User: The target is a helix-turn-helix transcriptional regulator from Comamonadaceae.

Target sequence: MTPQQQKRIAKAVGALIARARAQTQMTQEDVAEALEVGAETVSRIERGMVPPTLARLFEFAELFGCRVDELLLEASNRSADQAAAIASQLAELNPDDRAMVANIVNQMATHLRAKKLQTKRQH

Starting minibinder: SEEEREEILEEYGDGFEEAREFLKKSDSEEAKQLKSALRELAEQHIETDDEEKKEKILEGIQVVFYFAELLMEIEQ

The two are predicted to dock like this:
């Protein structure tokens, strides 16, 4: 395997992991805490700076509640279908409005995820 | 069909022939999941006419073959 192939693969698998994490509404910090690694380790993997080990790949899948084959497949997640529908609506907005909507969605998702975790622990 | 899927995997698995043969022989849960991913990606490639999506599917196949090589080294 050439160095160029390895770089392409690391970036591809990092993007798949980042997408799966976003669909579970976890932050990189949440993942790092769950896997007992530094947040920089998760960030490097997602940016494609280093590919995960095979063992780490399976740990990501378990954490995200899916199988490795599902993690490596992009098209079969219902959250991805919803994201595609939202993206289509955003395409009709100018860049400034699109950025504002994306930021609001991110803030809302973060809030709701934090609320869900708090409710689960208190009840 | 299975013949169409195998043709795609042979064509786009250049340099991964040993790992592909290893996956056919291995009974491990890890190997089963990697084979499942390859099968589904090849099927998606057959079913779509979107060239951008085809390129992304082929990238996914390369990712699976990369991990198949890692698995082969561990199990051998």
């Amino acid at each position: 395997m050439t160095p160029q192939q390895q770089k392409r693969i690391a970036k591809a698998v990092g993007a798949l992991i980042a997408r799966a994490r976003a669909q579970t509404q976890m932050t990189q910090e949440d993942v790092a805490e769950a896997l007992e690694v530094g947040a920089e380790t998760v960030s490097r993997i997602e940016r494609g700076m280093v590919p995960p080990t095979l063992a780490r790949l399976f740990e990501f899948a378990e954490l995200f509640g899916c199988r490795v084959d599902e993690l490596l497949l992009e098209a079969s997640n219902r959250s991805a279908d919803q994201a595609a529908a939202i993206a289509s609506q955003l395409a009709e907005l100018n860049p400034d409005d699109r950025a504002m909507v994306a930021n609001i969605v991110n803030q809302m998702a973060t809030h709701l995820r934090a609320k869900k975790l708090q409710t689960k622990r208190q009840h | 069909s299975e013949e169409e899927r195998e043709e795609i995997l042979e064509e786009y698995g250049d340099g991964f022939e040993e790992a592909r043969e290893f996956l056919k022989k291995s009974d491990s849960e890890e190997a089963k999941q990697l084979k499942s991913a390859l099968r589904e990606l090849a099927e998606q490639h057959i079913e779509t006419d979107d060239e951008e999506k085809k390129e992304k599917i082929l990238e996914g196949i390369q990712v699976v073959f990369y991990f198949a090589e890692l698995l082969m080294e561990i199990e051998q």

All structures and changes in binding here come from computation, not experiment.

What happens with L41M, at a binder leucine in helix 3 that rests against the target's L73?

Expert: The mutant ranks about level with the starting design, which remains the parent sequence. Methionine reaches target L72 as well as L73, and binder K53 gains a salt bridge to target D81, but these additions bring no clear predicted benefit.

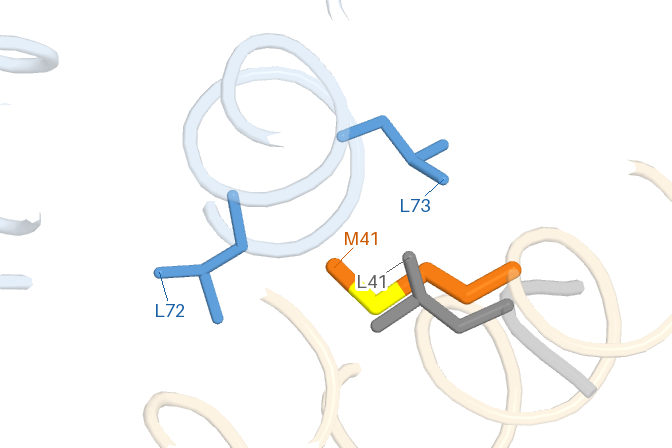
L41M beside target L72 and L73, with the old side chain gray, the new one orange and target residues blue. In every panel, a dashed line is a polar contact in that particular model; the text counts only contacts that most of the models share.

User: And E40W with L41W? Both original residues touch target L73.

Expert: This pair ranks lower. W40 contacts target L73 and N77, while W41 touches L73 and hydrogen-bonds to the L72 backbone. Binder Q33 gains a bond to the backbone of target D69, but binder E59 loses target A12. Two adjacent tryptophans may be too bulky, though neither can be blamed alone.

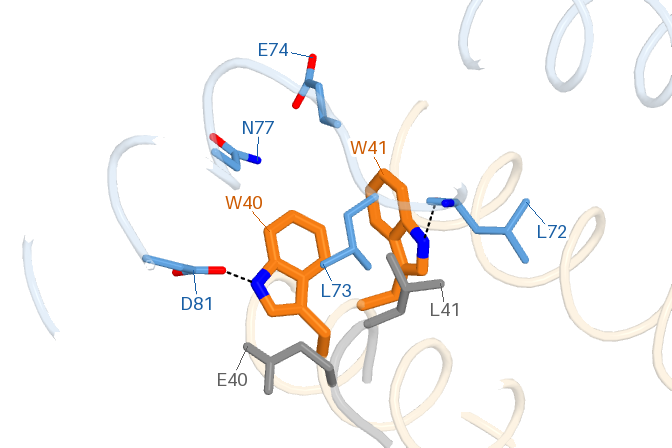
E40W and L41W with target L72, L73, E74, N77 and D81.

User: In helix 4, binder F67 sits among target V13, P52, L54 and L57. How does F67L fare?

Expert: It underperforms in silico by a wide margin, and no reliable bound arrangement emerges. Leucine is still hydrophobic, so this nonpolar patch probably needs the size or flat shape of the ring.

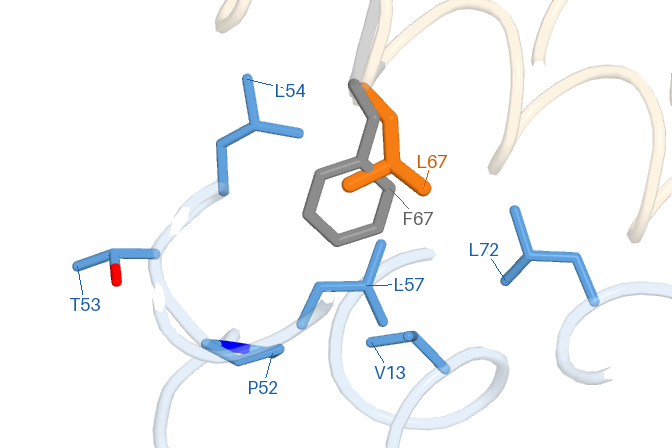
F67L overlaid on the parent pose, near target V13, P52, L54 and L57.

User: What about F16Y with L41V? The binder's loop residue F16 touches target M1, and L41 touches target L73.

Expert: The ranking is essentially unchanged, so neither is kept. Y16 only grazes M1, and V41 still meets L73. Binder V63 and F67 pick up target L72, and binder Q33 trades target R67 for F58. The binder also loses the salt bridge from E29 to target R67 and the hydrogen bond from S36 to target D69, so gains and losses may cancel.

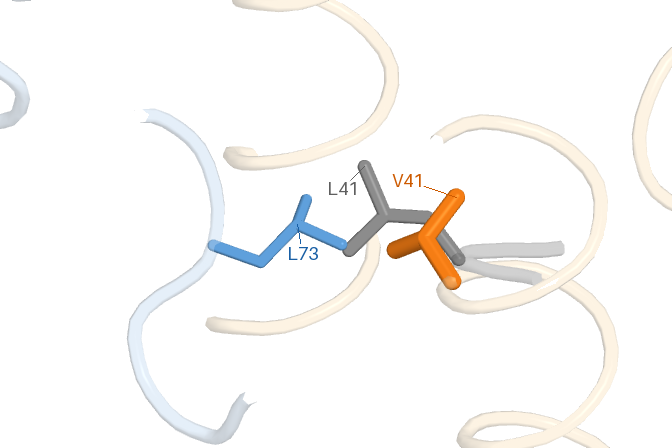
L41V next to target L73.

User: Suppose that leucine against target L73 becomes tyrosine, L41Y.

Expert: This mutant ranks higher and becomes the parent sequence. Y41 lies against both target L72 and L73 and hydrogen-bonds to the L72 backbone. A ring that covers the leucines while offering a polar group to the main chain likely suits this spot. Tryptophan also bonds to that backbone in the lower-ranking double mutant, so such a bond is no guarantee.

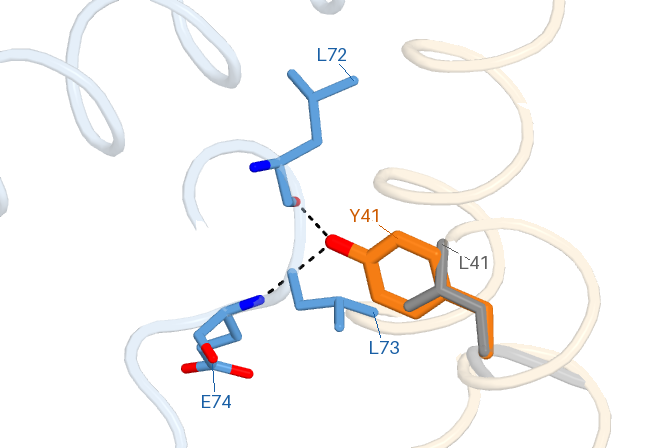
L41Y with target L72, L73 and E74, the previous binder overlaid on the new pose.

User: Binder E59, in helix 4, contacts target A12. What does E59M do?

Expert: It performs much like the parent sequence and is not adopted. Methionine spreads across target R8, I9 and A12, but wider nonpolar contact here appears to add little.

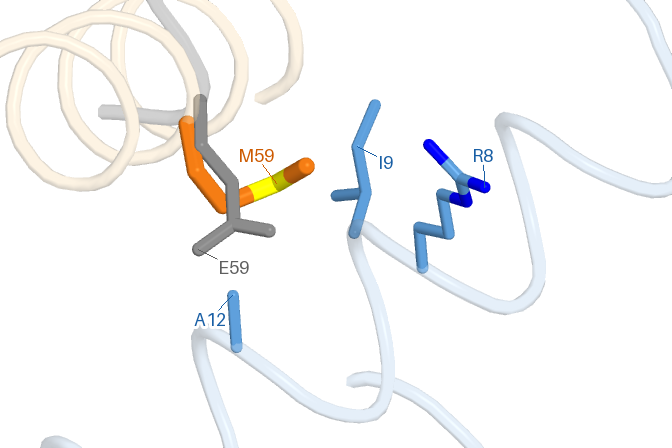
E59M alongside target R8, I9 and A12.

User: And E59F, replacing the same glutamate beside target A12?

Expert: That ranks far lower. Phenylalanine meets target R8, I9 and A12 just as methionine does, but binder V63 loses target V13 and binder F67 loses target P52. The rigid ring may keep the rest of the helix from settling into place.

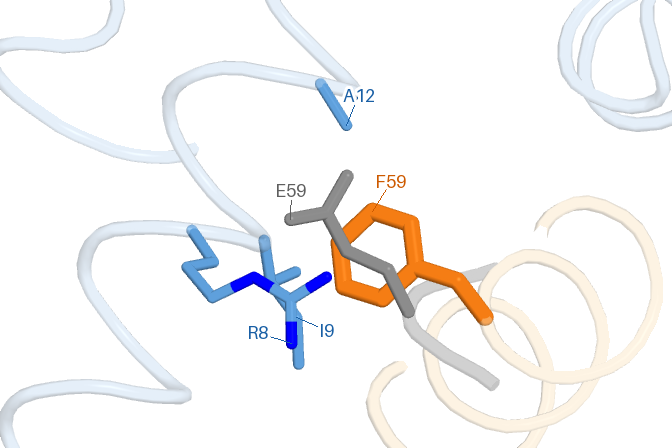
E59F alongside target R8, I9 and A12.

User: How do V63I and F67L do together? V63 touches target I9 and V13, and F67 touches target V13, P52, L54 and L57.

Expert: They heavily underperform in silico, leaving the binder without a dependable placement. F67L does this alone, so the effect of V63I is unclear, except that its extra carbon fails to compensate.

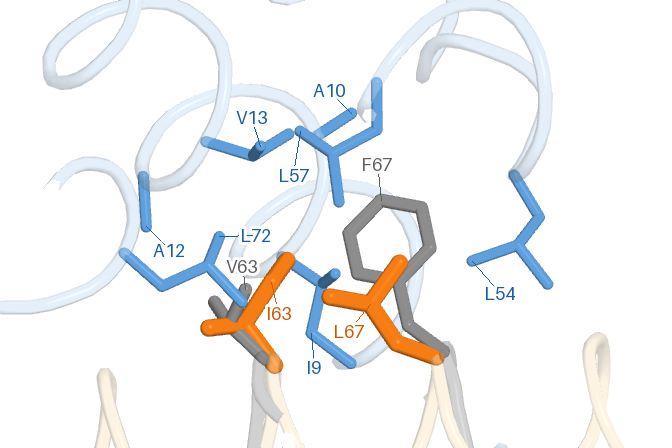
V63I and F67L overlaid on the parent pose, near target I9, V13, L54 and L57.

User: What of F65Y with Y66F? F65 has no lasting target contact, while Y66 lies against target M1, I9 and P51.

Expert: The mutant ranks much lower. The binder shifts, although F66 touches the same target residues and Y65 still has no regular partner. The contacts do not explain the drop, and this pair cannot separate adding one hydroxyl from removing the other.

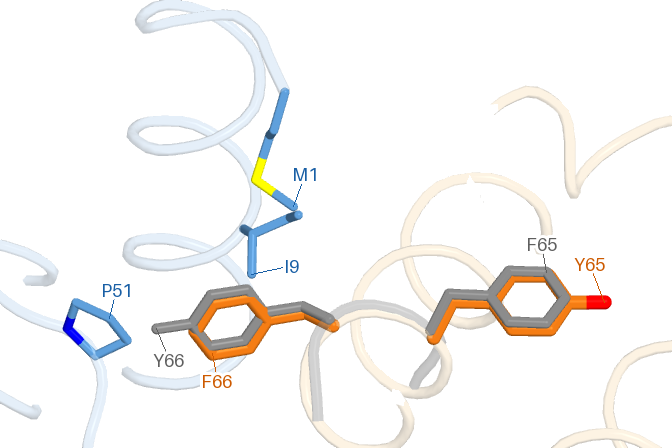
F65Y and Y66F with target M1, I9 and P51.

User: Binder I74, near the end of helix 4, touches target L54. Does I74V matter?

Expert: The ranking hardly moves, and the parent sequence stays. The shorter valine has no persistent target contact, which suggests that this outlying touch on L54 is dispensable.

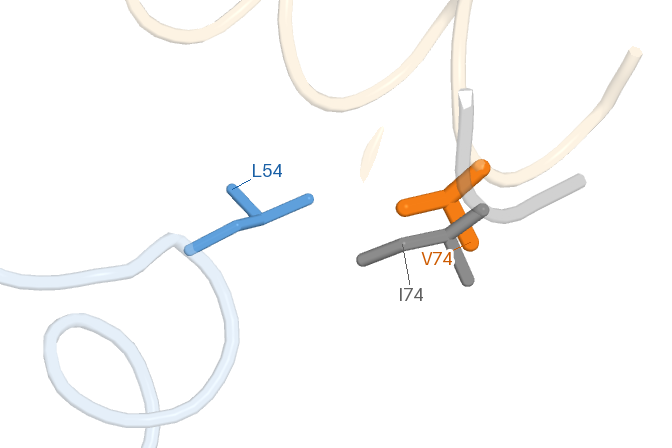
I74V near target L54.

User: And Q44S with F67N? Q44 just brushes target L73, and F67 sits against target V13, P52, L54 and L57.

Expert: This ranks far below the parent sequence, with no trustworthy docked structure. A small polar asparagine facing hydrophobic residues is the likely cause, in line with F67L, though Q44S may contribute.

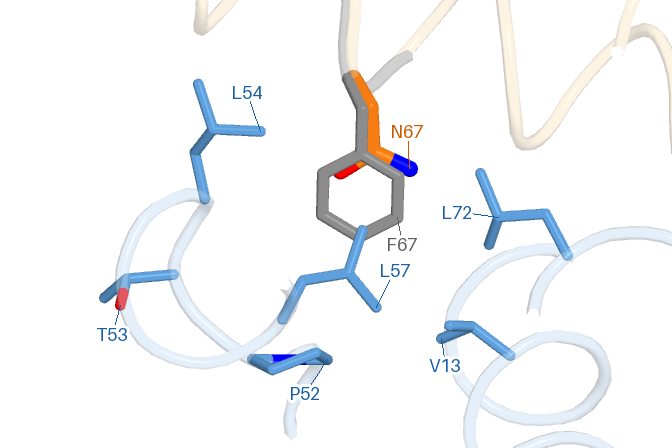
F67N overlaid on the parent pose, near target V13, P52, L54 and L57.

User: What about E40Q with E59D? These binder glutamates touch target L73 and A12, respectively.

Expert: The mutant outperforms the parent sequence in silico, so both substitutions are carried forward with L41Y. Q40 stays against L73, while D59 now contacts target R8 and forms a salt bridge with it. The shorter acid may position its charge better, and a neutral amide may be easier to accommodate beside leucine. Either or both could account for the gain.

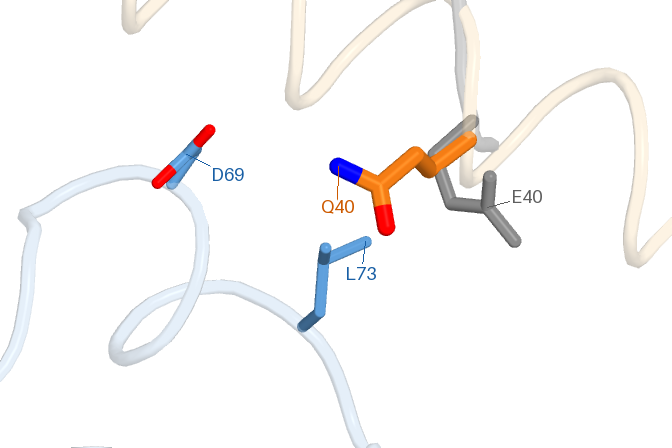
E40Q with target D69 and L73.

User: Neither K53 nor F65 in the binder consistently contacts the target. What comes of K53R with F65Y?

Expert: It ranks on a par with the new parent sequence and is not retained. Neither replacement engages the target steadily. That F65Y is tolerated here points toward Y66F as the source of the earlier drop, although the backgrounds differ.

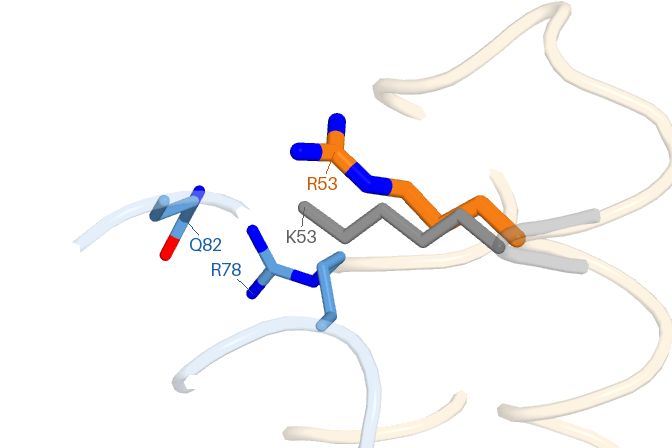
K53R with target R78 and Q82, the previous binder overlaid on the new pose.

User: How about E30Q with Y66Q? E30, in helix 3, leans on target F58, and Y66 on target M1, I9 and P51.

Expert: The pair underperforms sharply in silico, and the modelled complex is too uncertain to assign contacts. Glutamine probably cannot replace the broad ring of Y66 against those nonpolar residues, but the two effects are not separated.

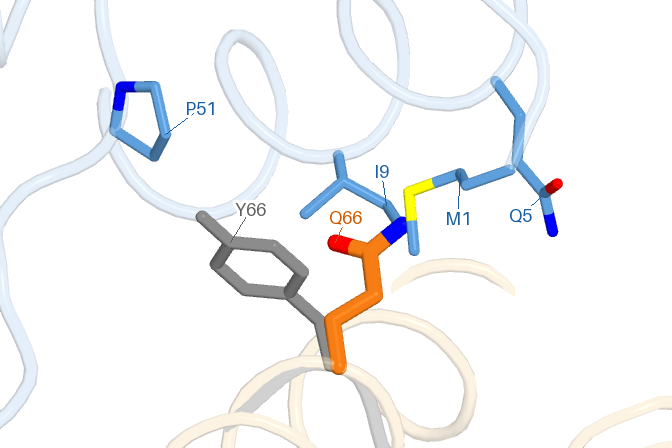
Y66Q overlaid on the parent pose, near target M1, Q5, I9 and P51.

User: And Y66R with E69K? Y66 covers target M1, I9 and P51, while binder E69 only skims M1.

Expert: This also ranks far lower, with no well-defined binding position. Arginine puts a charge where the ring meets nonpolar surface, and both substitutions make the binder more positive near a target helix bearing R8. Either could be unfavorable.

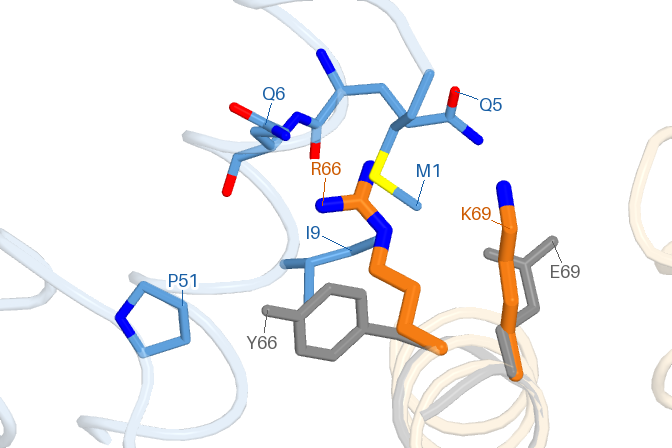
Y66R and E69K overlaid on the parent pose, near target M1, Q5, Q6, I9 and P51.

User: What if Y66R, at that same patch, comes with E29M? Binder E29 forms a salt bridge with target R67.

Expert: Again the mutant ranks much lower and cannot be placed reliably. The F16Y and L41V mutant loses that bridge without falling in rank, so replacing Y66 is the stronger suspect.

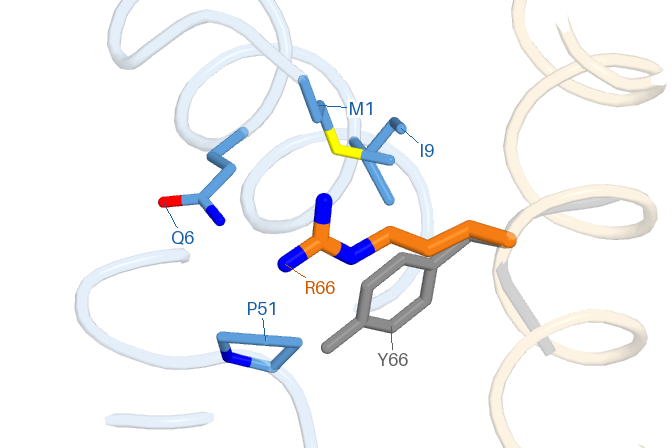
Y66R overlaid on the parent pose, near target M1, Q6, I9 and P51.

User: What happens with I8V and E30P? I8, in binder helix 1, has no stable target contact, and E30 touches target F58.

Expert: They underperform badly in silico, and no convincing complex is predicted. Proline lacks the backbone NH used in helical hydrogen bonds and may distort helix 3. I8V could also affect the binder's own fold.

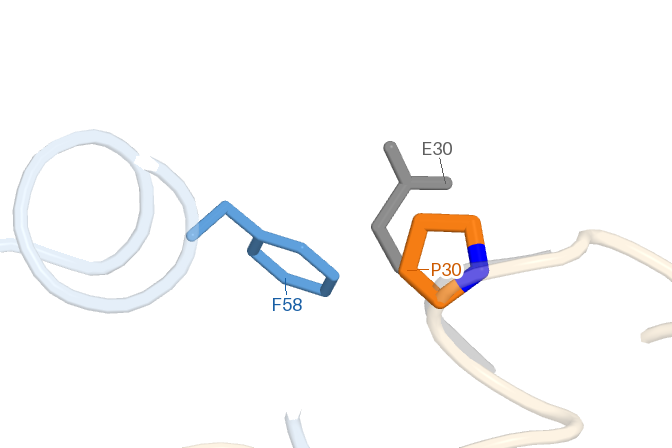
E30P beside target F58.

User: Binder L70 rests on target L54. How does L70Q compare?

Expert: It ranks about the same, so leucine stays. Glutamine keeps the L54 contact and adds a hydrogen bond to its backbone, perhaps offsetting the loss of hydrophobic character.

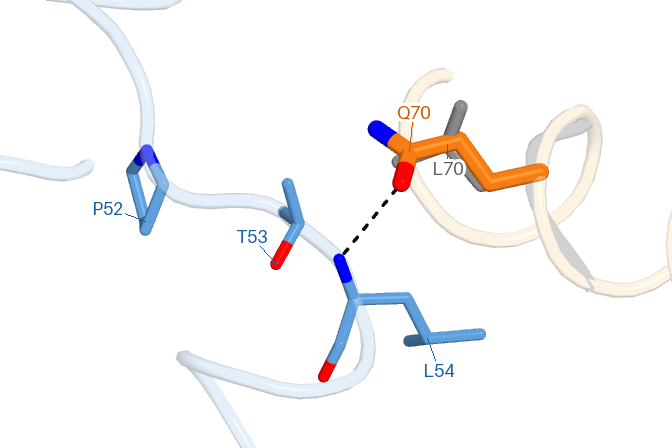
L70Q with target P52, T53 and L54, the previous binder overlaid on the new pose.

User: And V64T, where the binder's valine makes only glancing contact with target L72?

Expert: There is no appreciable change in rank, and it is not kept. T64 and binder A37 now meet L72, and binder D59 reaches target A12. Threonine is close to valine in shape, which may explain the tolerance.

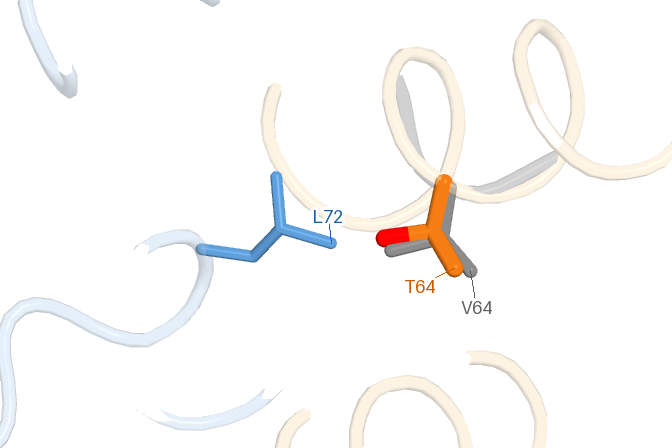
V64T beside target L72.

User: Which design ranks highest overall, and what does this target want from a binder?

Expert: The best design carries E40Q, L41Y and E59D. It outperforms the starting design in silico, and its interface is predicted with confidence.

Final sequence: SEEEREEILEEYGDGFEEAREFLKKSDSEEAKQLKSALRQYAEQHIETDDEEKKEKILDGIQVVFYFAELLMEIEQ

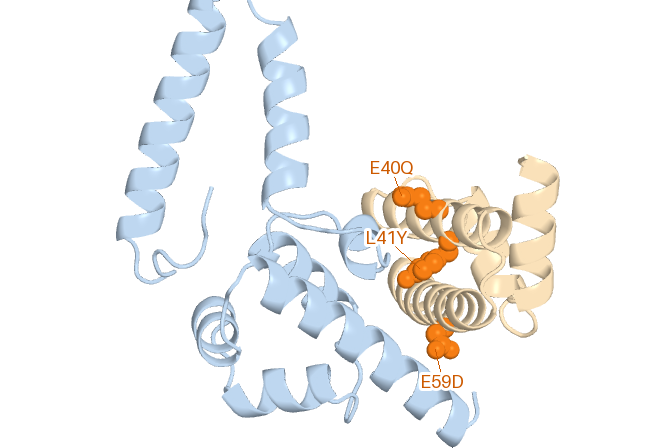
The final complex, with the target pale blue, the binder pale orange and the E40Q, L41Y and E59D side chains as orange spheres.

The predictions favor two aromatic residues on binder helix 4: F67 against target V13, P52, L54 and L57, and Y66 against target M1, I9 and P51. Every mutant that replaces either ranks far lower, although only F67 is changed alone. Nearby, binder V63 supplies compact hydrophobic contact with target I9, A12 and V13, and binder L71 meets target L54.

On helix 3, they favor tyrosine at binder position 41, covering target L72 and L73 and bonding to the backbone. They also favor the combination of a neutral Q40 beside target L73 and a short, acidic D59 paired with target R8. Binder positions 64, 70 and 74 tolerate threonine, glutamine and valine, respectively, without benefit.

The changes to avoid, by these predictions, are smaller or polar replacements for the aromatic pair, phenylalanine at 59, tryptophans at both 40 and 41, and probably proline at 30 or removal of the Y66 hydroxyl. Extra contacts alone often leave the rank unchanged, so a new side chain appears to need the right chemistry and a shape that leaves the hydrophobic center undisturbed.